Scientist: The target is a YdhG-like domain-containing protein: MATEPGDADVEAYVAAVEHPVRRRDAQRLLDLMGRISDERPRMWGSSIVGFGQYHYRYPSGREGDGPTASFSPRKAAITVYLPDGVGPHADELARLGAHTTGKGCLYLKDLDAVDLRVLEGIVRSSYETVTDGVFGSRAEG

The starting nanobody, numbered sequentially along its chain, is: QVQLQESGGGLVQPGGSLRLSCAASGSSVIIYTFGWYRQPPGKQREWVATISKRGRIHYADSVKGRFAISRDNAKNTVYLQMNDLKPEDTAVYYCNAFARGRFSWGQGTQVTVSS

Structure prediction before any mutation:
């Protein structure tokens, strides 16, 4: 993951997503994460749309910055990143609807197959945890 | 969907000031994050400043300390006060609104900083 946000055009990136379900769902996540964060969206690297910024440090001493809430439309699914991990959201994930998970991320093939209120709760809870200083502060200048 | 119209651009000498206005209509302004972007001659459009619906403000490094964004929700207007203008600030300036996953853009206003 890129360690700094870029200035590439988010609107153009989302409009250029070829898969129509991914493009529709990317548009929905722009709305959802914009409302949660009250931040403008920014590109992180070539494929991640992010809202807010936090600093992290691993036990190894490796550190960097990341978007506080973010998603990436991929060919097979949209990835929603959860910097606080999937474990804290286990009860909500059980009620979410169709999904799979990976390390710190949630994979969604079709937002019409999930409960968007549950998804919003998961993303909001993650955003608040990361923002409250568990992982650092928002760095923006 | 919100409609945006910029005004206040013009020709100014280096070191001068201009105040841009962006009139918003056709929707309630309280739900929008507003921003100013600019497109210098021959370059891609670049971000300048943002003011969120709760009033959180961010600036690009190139304009910090010289530009000030503000909003007056009662007048449905967003402002960009530009001080200590430099030739590098020459661009078409666009107002932008973001809400509900959608972006709205004004038509732009030309700012030219030249001796």
């Amino acid at each position: 993951m890129a360690t700094e946000p870029g200035d590439a055009d988010v609107e153009a990136y989302v409009a250029a997503v070829e898969h129509p379900v991914r493009r529709r769902d990317a548009q929905r996540l722009l709305d959802l994460m914009g409302r949660i964060s009250d931040e403008r969206p920014r590109m992180w690297g070539s494929s991640i749309v992010g809202f807010g910024q936090y600093h992290y440090r691993y036990p190894s001493g490796r550190e960097g910055d990341g978007p506080t809430a973010s998603f990436s439309p991929r060919k097979a699914a949209i990835t929603v990143y959860l910097p606080d991990g999937v474990g804290p959201h286990a009860d909500e994930l059980a009620r979410l609807g169709a999904h799979t998970t990976g390390k710190g991320c949630l994979y969604l093939k079709d937002l019409d197959a999930v409960d968007l209120r549950v998804l919003e709760g998961i993303v909001r809870s993650s955003y608040e945890t990361v923002t409250d200083g568990v992982f650092g502060s928002r760095a923006e200048g | 969907q919100v409609q945006l119209q910029e005004s206040g651009g013009g020709l100014v000498q280096p070191g001068g000031s201009l105040r841009l206005s962006c009139a918003a209509s056709g929707s309630s302004v309280i739900i929008y994050t507003f921003g100013w972007y600019r497109q210098p001659p021959g370059k891609q459009r670049e971000w300048v400043a943002t003011i969120s619906k709760r009033g959180r403000i961010h600036y690009a490094d190139s304009v910090k300390g010289r530009f000030a964004i503000s909003r007056d929700n009662a007048k449905n207007t967003v402002y960009l006060q530009m001080n200590d203008l430099k030739p590098e600030d020459t661009a078409v300036y666009y107002c932008n609104a973001f809400a509900r996953g959608r972006f709205s853009w004004g038509q732009g206003t030309q700012v030219t900083v030249s001796s």

Colleague: The structures and outcomes here are all predictions, with no measured affinities behind them.

Scientist: What does p.Arg54Lys do? This CDR2 arginine meets target Asp38 through packing, a salt bridge and a backbone hydrogen bond.

Colleague: The mutant ranks about level with its parent, the starting design, which is kept. Lysine retains the packing and backbone bond but loses the salt bridge, so that charge pair seems dispensable.

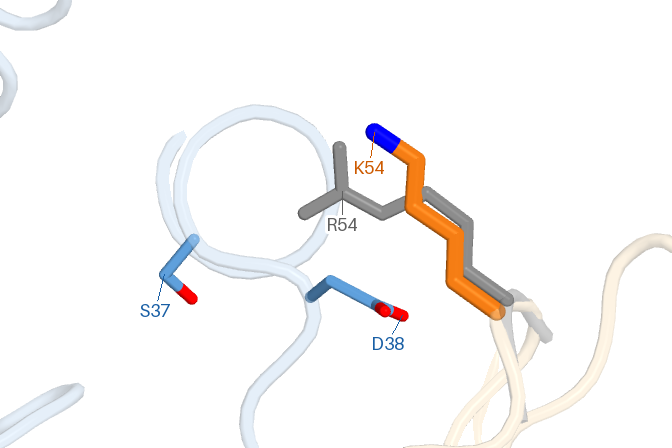
The site of p.Arg54Lys, with the old side chain gray, the new one orange, and target Ser37 and Asp38 blue. Throughout, dashed lines are the polar contacts of just the one model drawn; the discussion ignores those that don't recur across predictions.

Scientist: And p.Thr50Gly + p.Phe98Leu? Thr50 in CDR2 rests against target Arg40, and Phe98 in CDR3 against target Pro41 and Phe51.

Colleague: Predicted affinity is lower. Gly50 makes no stable contact, and Leu98 reaches only Pro41. Binder Arg100 gains a backbone bond to target Asp31, but binder Arg54 and Gly101 lose theirs, and Phe103 leaves Pro41. The smaller side chains probably fill the interface less well, though either could be responsible.

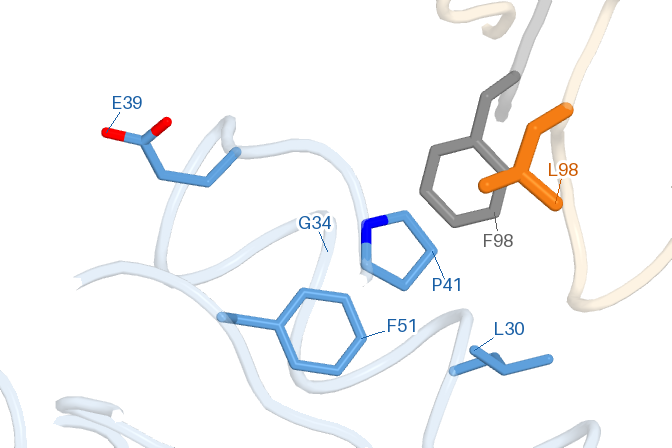
p.Phe98Leu near target Leu30, Pro41 and Phe51.

Scientist: Further along CDR3, Gly101 bonds through its backbone to target Gln27, and Phe103 lies against target Glu11 and Pro41. What about p.Gly101Asn + p.Phe103Pro?

Colleague: That ranks far worse, with no reliable binding arrangement predicted. Proline removes an aromatic surface and restricts the backbone, while asparagine is less flexible than glycine. Either might distort the loop.

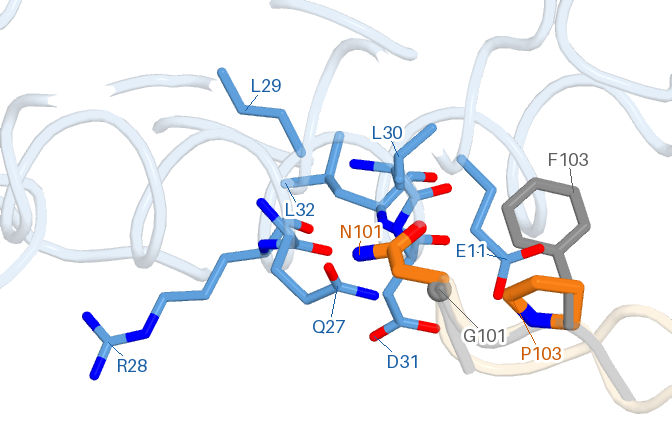
p.Gly101Asn + p.Phe103Pro overlaid on the parent's pose, near target Glu11, Gln27 and Leu30.

Scientist: Take p.Thr50Arg + p.Phe98Ile, again at the residues touching target Arg40, Pro41 and Phe51.

Colleague: Predicted affinity is much lower, and the nanobody cannot be placed with confidence. Arg50 would bring bulk and positive charge beside the target's Arg40, and isoleucine lacks phenylalanine's broad ring. Both are plausible causes.

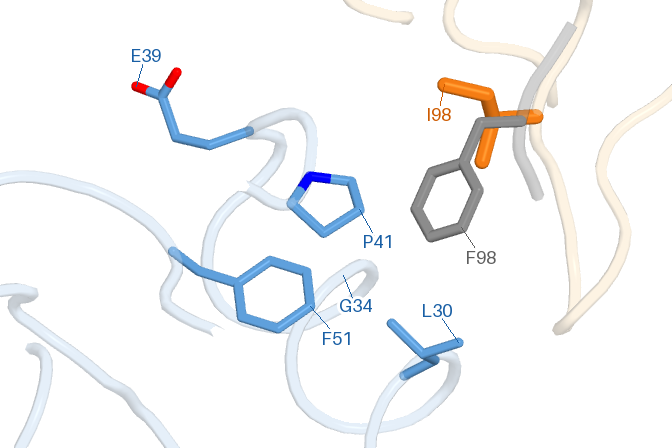
p.Phe98Ile overlaid on the parent's pose, near target Leu30, Pro41 and Phe51.

Scientist: How does p.Lys53Tyr + p.His58Ile fare? In CDR2, Lys53 has a salt bridge and backbone bond to target Asp38, while His58 hydrogen-bonds to target Glu39.

Colleague: It ranks far below the parent, and its position on the target is uncertain. Removing two polar partners of this acidic loop at once may be too costly, or tyrosine may fit poorly.

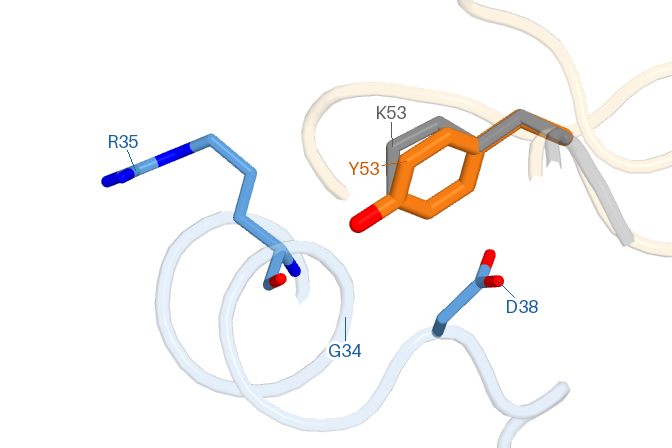
p.Lys53Tyr overlaid on the parent's pose, near target Gly34, Arg35 and Asp38.

Scientist: What about p.Arg56His alone? This CDR2 arginine forms salt bridges with target Asp38 and Glu39 and bonds to the Asp38 backbone.

Colleague: The ranking is worse. His56 only grazes Asp38. Being shorter and mostly uncharged, histidine probably cannot replace arginine's reach toward the two carboxylates.

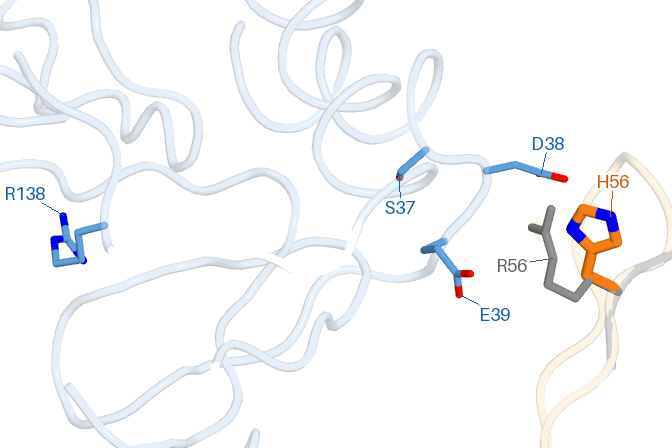
p.Arg56His beside target Asp38 and Glu39.

Scientist: Next is p.Thr33Arg + p.Tyr59Met. Thr33 in CDR1 just brushes target Asp38, and Tyr59 in CDR2 has no lasting target contact.

Colleague: Predicted affinity is far lower, and no dependable complex emerges. The old contacts don't explain it. Arginine might crowd the interface, or Tyr59 might support the nanobody's own structure.

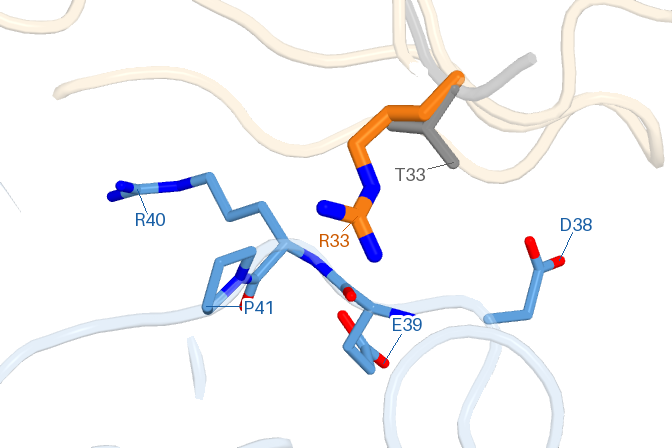
p.Thr33Arg overlaid on the parent's pose, near target Asp38, Glu39 and Arg40.

Scientist: Then p.Phe103Tyr, adding a hydroxyl to the ring that lies on target Glu11 and Pro41?

Colleague: The mutant ranks far worse. Tyr103 touches the same residues, so the contacts leave the drop unexplained. Perhaps the hydroxyl is partly buried without a hydrogen-bond partner.

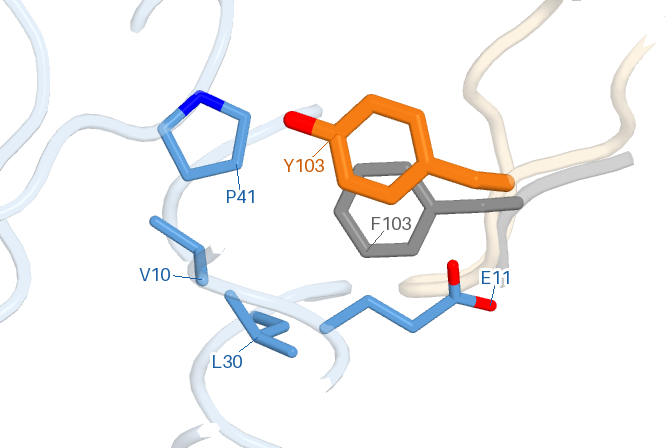
p.Phe103Tyr among target Val10, Glu11, Leu30 and Pro41.

Scientist: What happens with p.Lys53Asn, where lysine has its salt bridge and backbone bond to target Asp38?

Colleague: Predicted affinity is essentially unchanged, and the parent stays. The salt bridge goes and the backbone bond remains. As at position 54, the main chain may matter more than the charge.

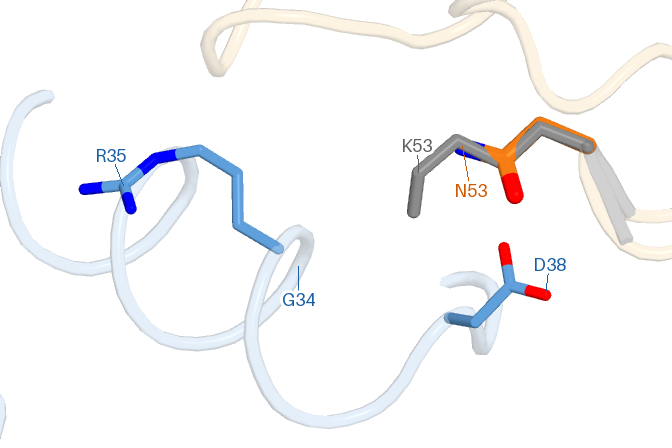
p.Lys53Asn beside target Arg35 and Asp38.

Scientist: Consider p.Thr33Tyr + p.Arg54Met. Thr33 lightly touches target Asp38, which Arg54 holds by packing, a salt bridge and a backbone bond.

Colleague: It ranks much worse. Tyr33 meets target Arg40 and Pro41, and binder Tyr32 picks up target Asp31 and Arg35. However, Met54 keeps only its packing, and binder Lys53, Arg56 and Gly101 all lose hydrogen bonds. The bulky ring may shift the nanobody, trading away more useful contacts, though methionine could contribute.

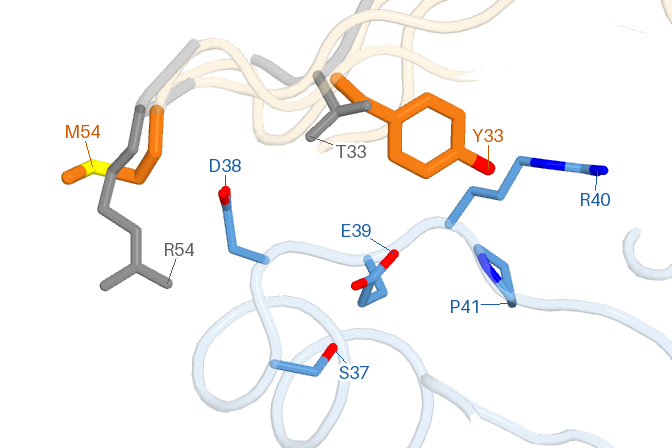
p.Thr33Tyr + p.Arg54Met along the target stretch from Ser37 to Pro41.

Scientist: Ala99 in CDR3 has no consistent contact with the target. What does p.Ala99Gly do?

Colleague: Predicted affinity is higher, and this mutant becomes the parent. Gly99 makes no stable contact either, but its neighbor Phe98 now also reaches target Leu30. Glycine's backbone freedom may let that ring settle further onto the hydrophobic patch.

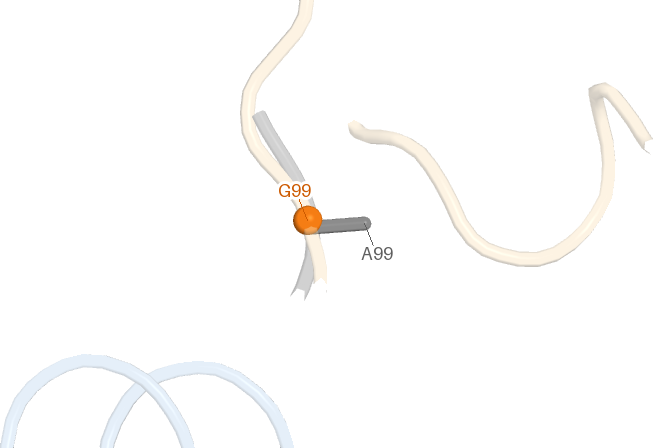
p.Ala99Gly, with no target residue close enough to be drawn.

Scientist: In this parent, Arg56 bonds to the backbone of target Asp38 and pairs with target Glu39. How about p.Arg56Trp?

Colleague: That ranks far worse. Trp56 lies against target Arg138 instead, and binder His58 loses its bond to Glu39. Together with the histidine mutant, this suggests the position needs a long, positively charged hydrogen-bond donor.

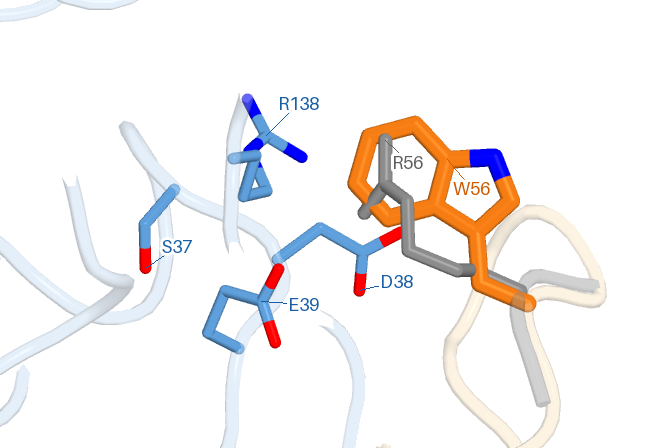
p.Arg56Trp near target Asp38, Glu39 and Arg138.

Scientist: And p.Thr33Ile + p.His58Thr, changing the light touch on target Asp38 and the hydrogen bond to target Glu39?

Colleague: The ranking hardly moves, so neither substitution is kept. Ile33 nestles against Asp38 and Glu39, while Thr58 makes no stable contact and binder Ser52 stops packing against Asp38. A gain and a loss may be canceling.

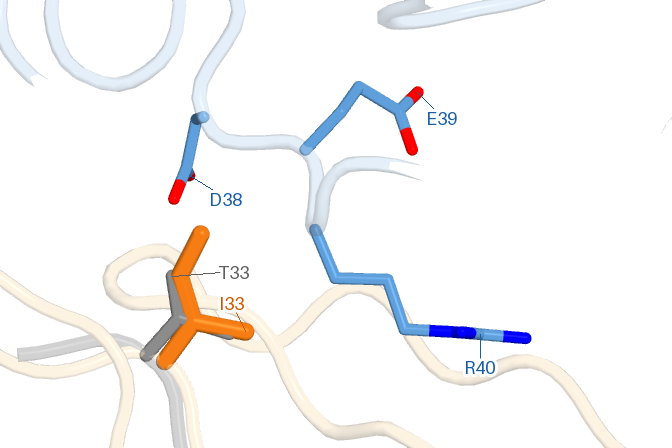
p.Thr33Ile beside target Asp38, Glu39 and Arg40.

Scientist: What of p.Arg54His + p.Phe98Arg? Arg54 engages target Asp38, and Phe98 now covers target Leu30, Pro41 and Phe51.

Colleague: Predicted affinity is much lower, with no trustworthy placement. Putting a charge on that hydrophobic patch seems the likelier problem, although histidine's share can't be separated.

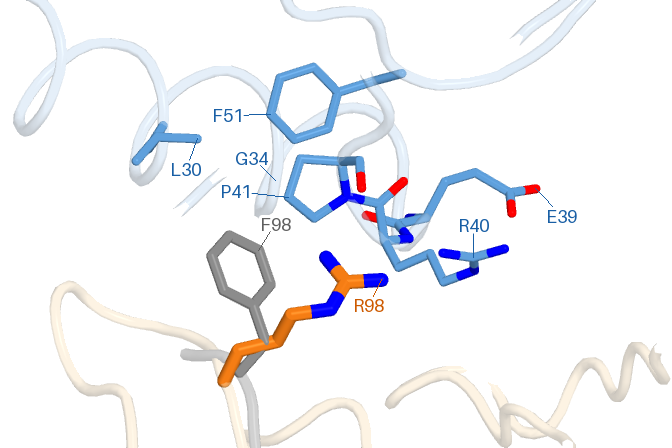
p.Phe98Arg overlaid on the parent's pose, near target Leu30, Pro41 and Phe51.

Scientist: Now p.Ser52Pro + p.Arg56Asn. Ser52 in CDR2 touches and hydrogen-bonds to target Asp38, while Arg56 holds that residue's backbone and target Glu39.

Colleague: The mutant ranks far behind the parent. Pro52 still touches Asp38 but cannot donate a hydrogen bond, Asn56 has no stable contact, and binder Arg54 loses its packing. New bonds from binder Thr33 and Gly55 to Asp38 apparently don't compensate.

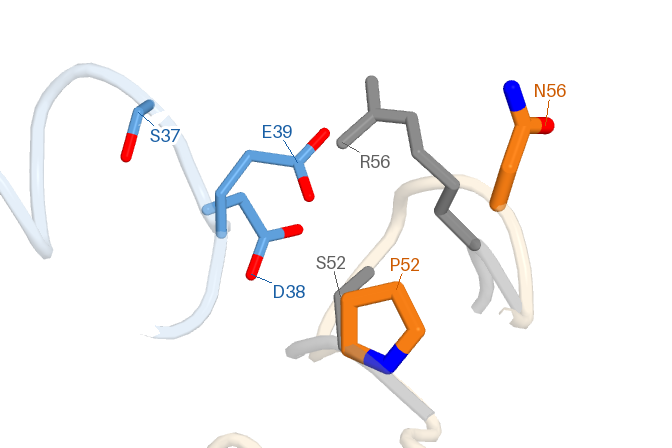
p.Ser52Pro + p.Arg56Asn beside target Ser37, Asp38 and Glu39.

Scientist: How does p.Thr33Ile + p.Arg100Gly do? Thr33 skims target Asp38, and Arg100 in CDR3 skims target Asp31.

Colleague: It ranks better, and both substitutions carry forward. Ile33 again fits against Asp38 and Glu39, this time with binder His58 retained. Gly100 remains marginally in touch with Asp31, and binder Arg54 stops packing on Asp38. Isoleucine's added contact or a more flexible CDR3 could explain the gain, since neither change appears alone.

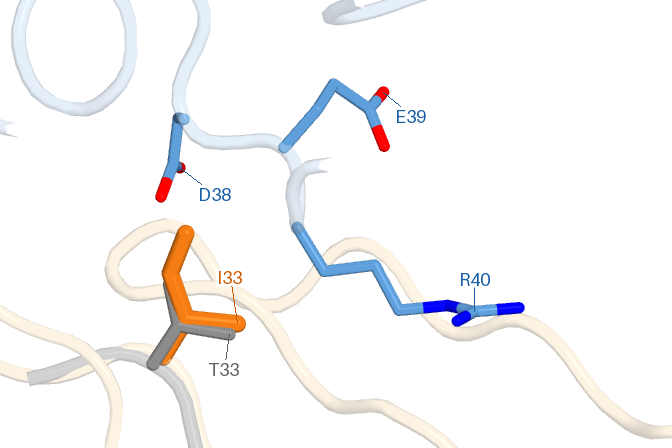
p.Thr33Ile next to target Asp38, Glu39 and Arg40.

Scientist: What about p.Phe98Met on its own, replacing the ring against target Leu30, Pro41 and Phe51?

Colleague: Predicted affinity is lower. Met98 touches target Arg40 and Pro41 but gives up Leu30 and Phe51, and binder Gly101 loses its bond to target Gln27. Hydrophobicity alone seems insufficient, and the flat ring probably helps position CDR3.

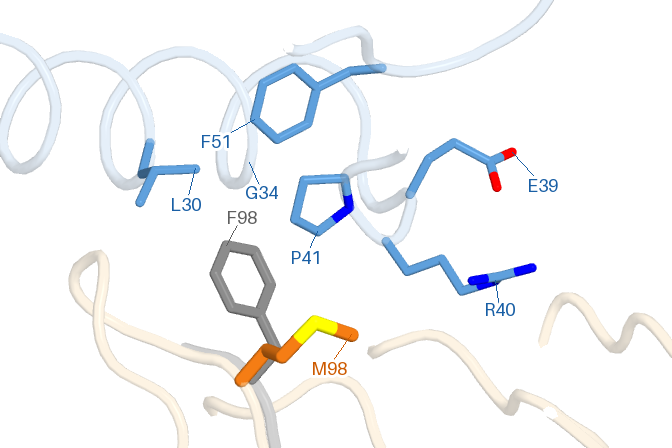
p.Phe98Met among target Leu30, Arg40, Pro41 and Phe51.

Scientist: And p.Phe34Leu + p.Lys53Arg? Phe34 in CDR1 has no regular target contact. In this parent, Lys53 touches target Asp38 and bonds to it through the backbone.

Colleague: The mutant ranks better and replaces the parent. Arg53 keeps those contacts, adding a salt bridge to Asp38 and a hydrogen bond to the backbone of target Arg35. Since asparagine was tolerated here without a charge, arginine's extra hydrogen bonding may be what counts. Leu34 stays off the target but could help indirectly.

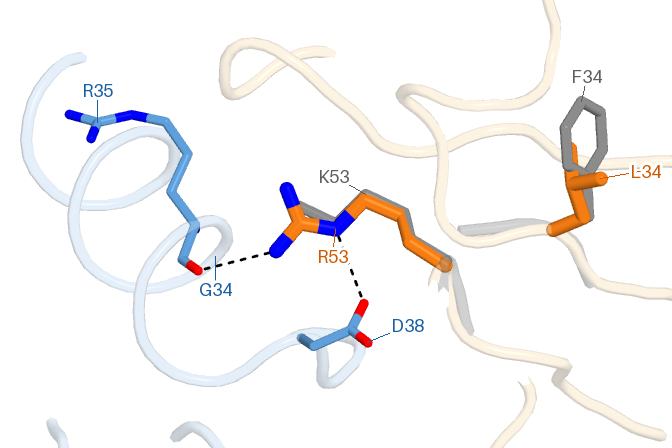
p.Phe34Leu + p.Lys53Arg, with target Gly34, Arg35 and Asp38.

Scientist: Which design is best overall?

Colleague: That one, carrying p.Thr33Ile + p.Phe34Leu + p.Lys53Arg + p.Ala99Gly + p.Arg100Gly. It ranks far better than the start, with a confidently predicted interface. Its sequence is: QVQLQESGGGLVQPGGSLRLSCAASGSSVIIYILGWYRQPPGKQREWVATISRRGRIHYADSVKGRFAISRDNAKNTVYLQMNDLKPEDTAVYYCNAFGGGRFSWGQGTQVTVSS

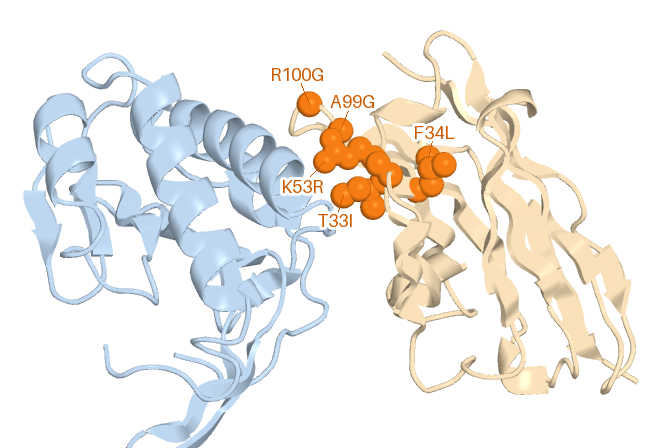
The final complex, with the target pale blue, the binder pale orange, and side chains that differ from the start as orange spheres.

Scientist: So what does this target want from a binder?

Colleague: The predictions favor hydrogen-bond donors around the target's acidic Asp38 and Glu39, supplied by binder Ser52, Arg53, Arg56, His58 and the backbone at 53 and 54. Arginine seems especially important at 56, whereas the salt bridge from 54 appears optional. Binder Ile33 adds packing there, and Trp47 and Thr50 rest against target Arg40.

In CDR3, they favor phenylalanine at 98, covering target Leu30, Pro41 and Phe51, and at 103, against target Val10, Glu11 and Pro41. Binder Gly101 and framework Trp105 add hydrogen bonds to target Gln27 and Glu11, respectively. Glycine at 99 helps, probably indirectly, while Gly100 and Leu34 are supported only in combinations.

They argue against replacing Arg56 or Phe98, or adding a hydroxyl at 103. Tyrosine or arginine at 33, arginine at 50 and proline at 52 or 103 also look risky, although each appears only alongside another substitution.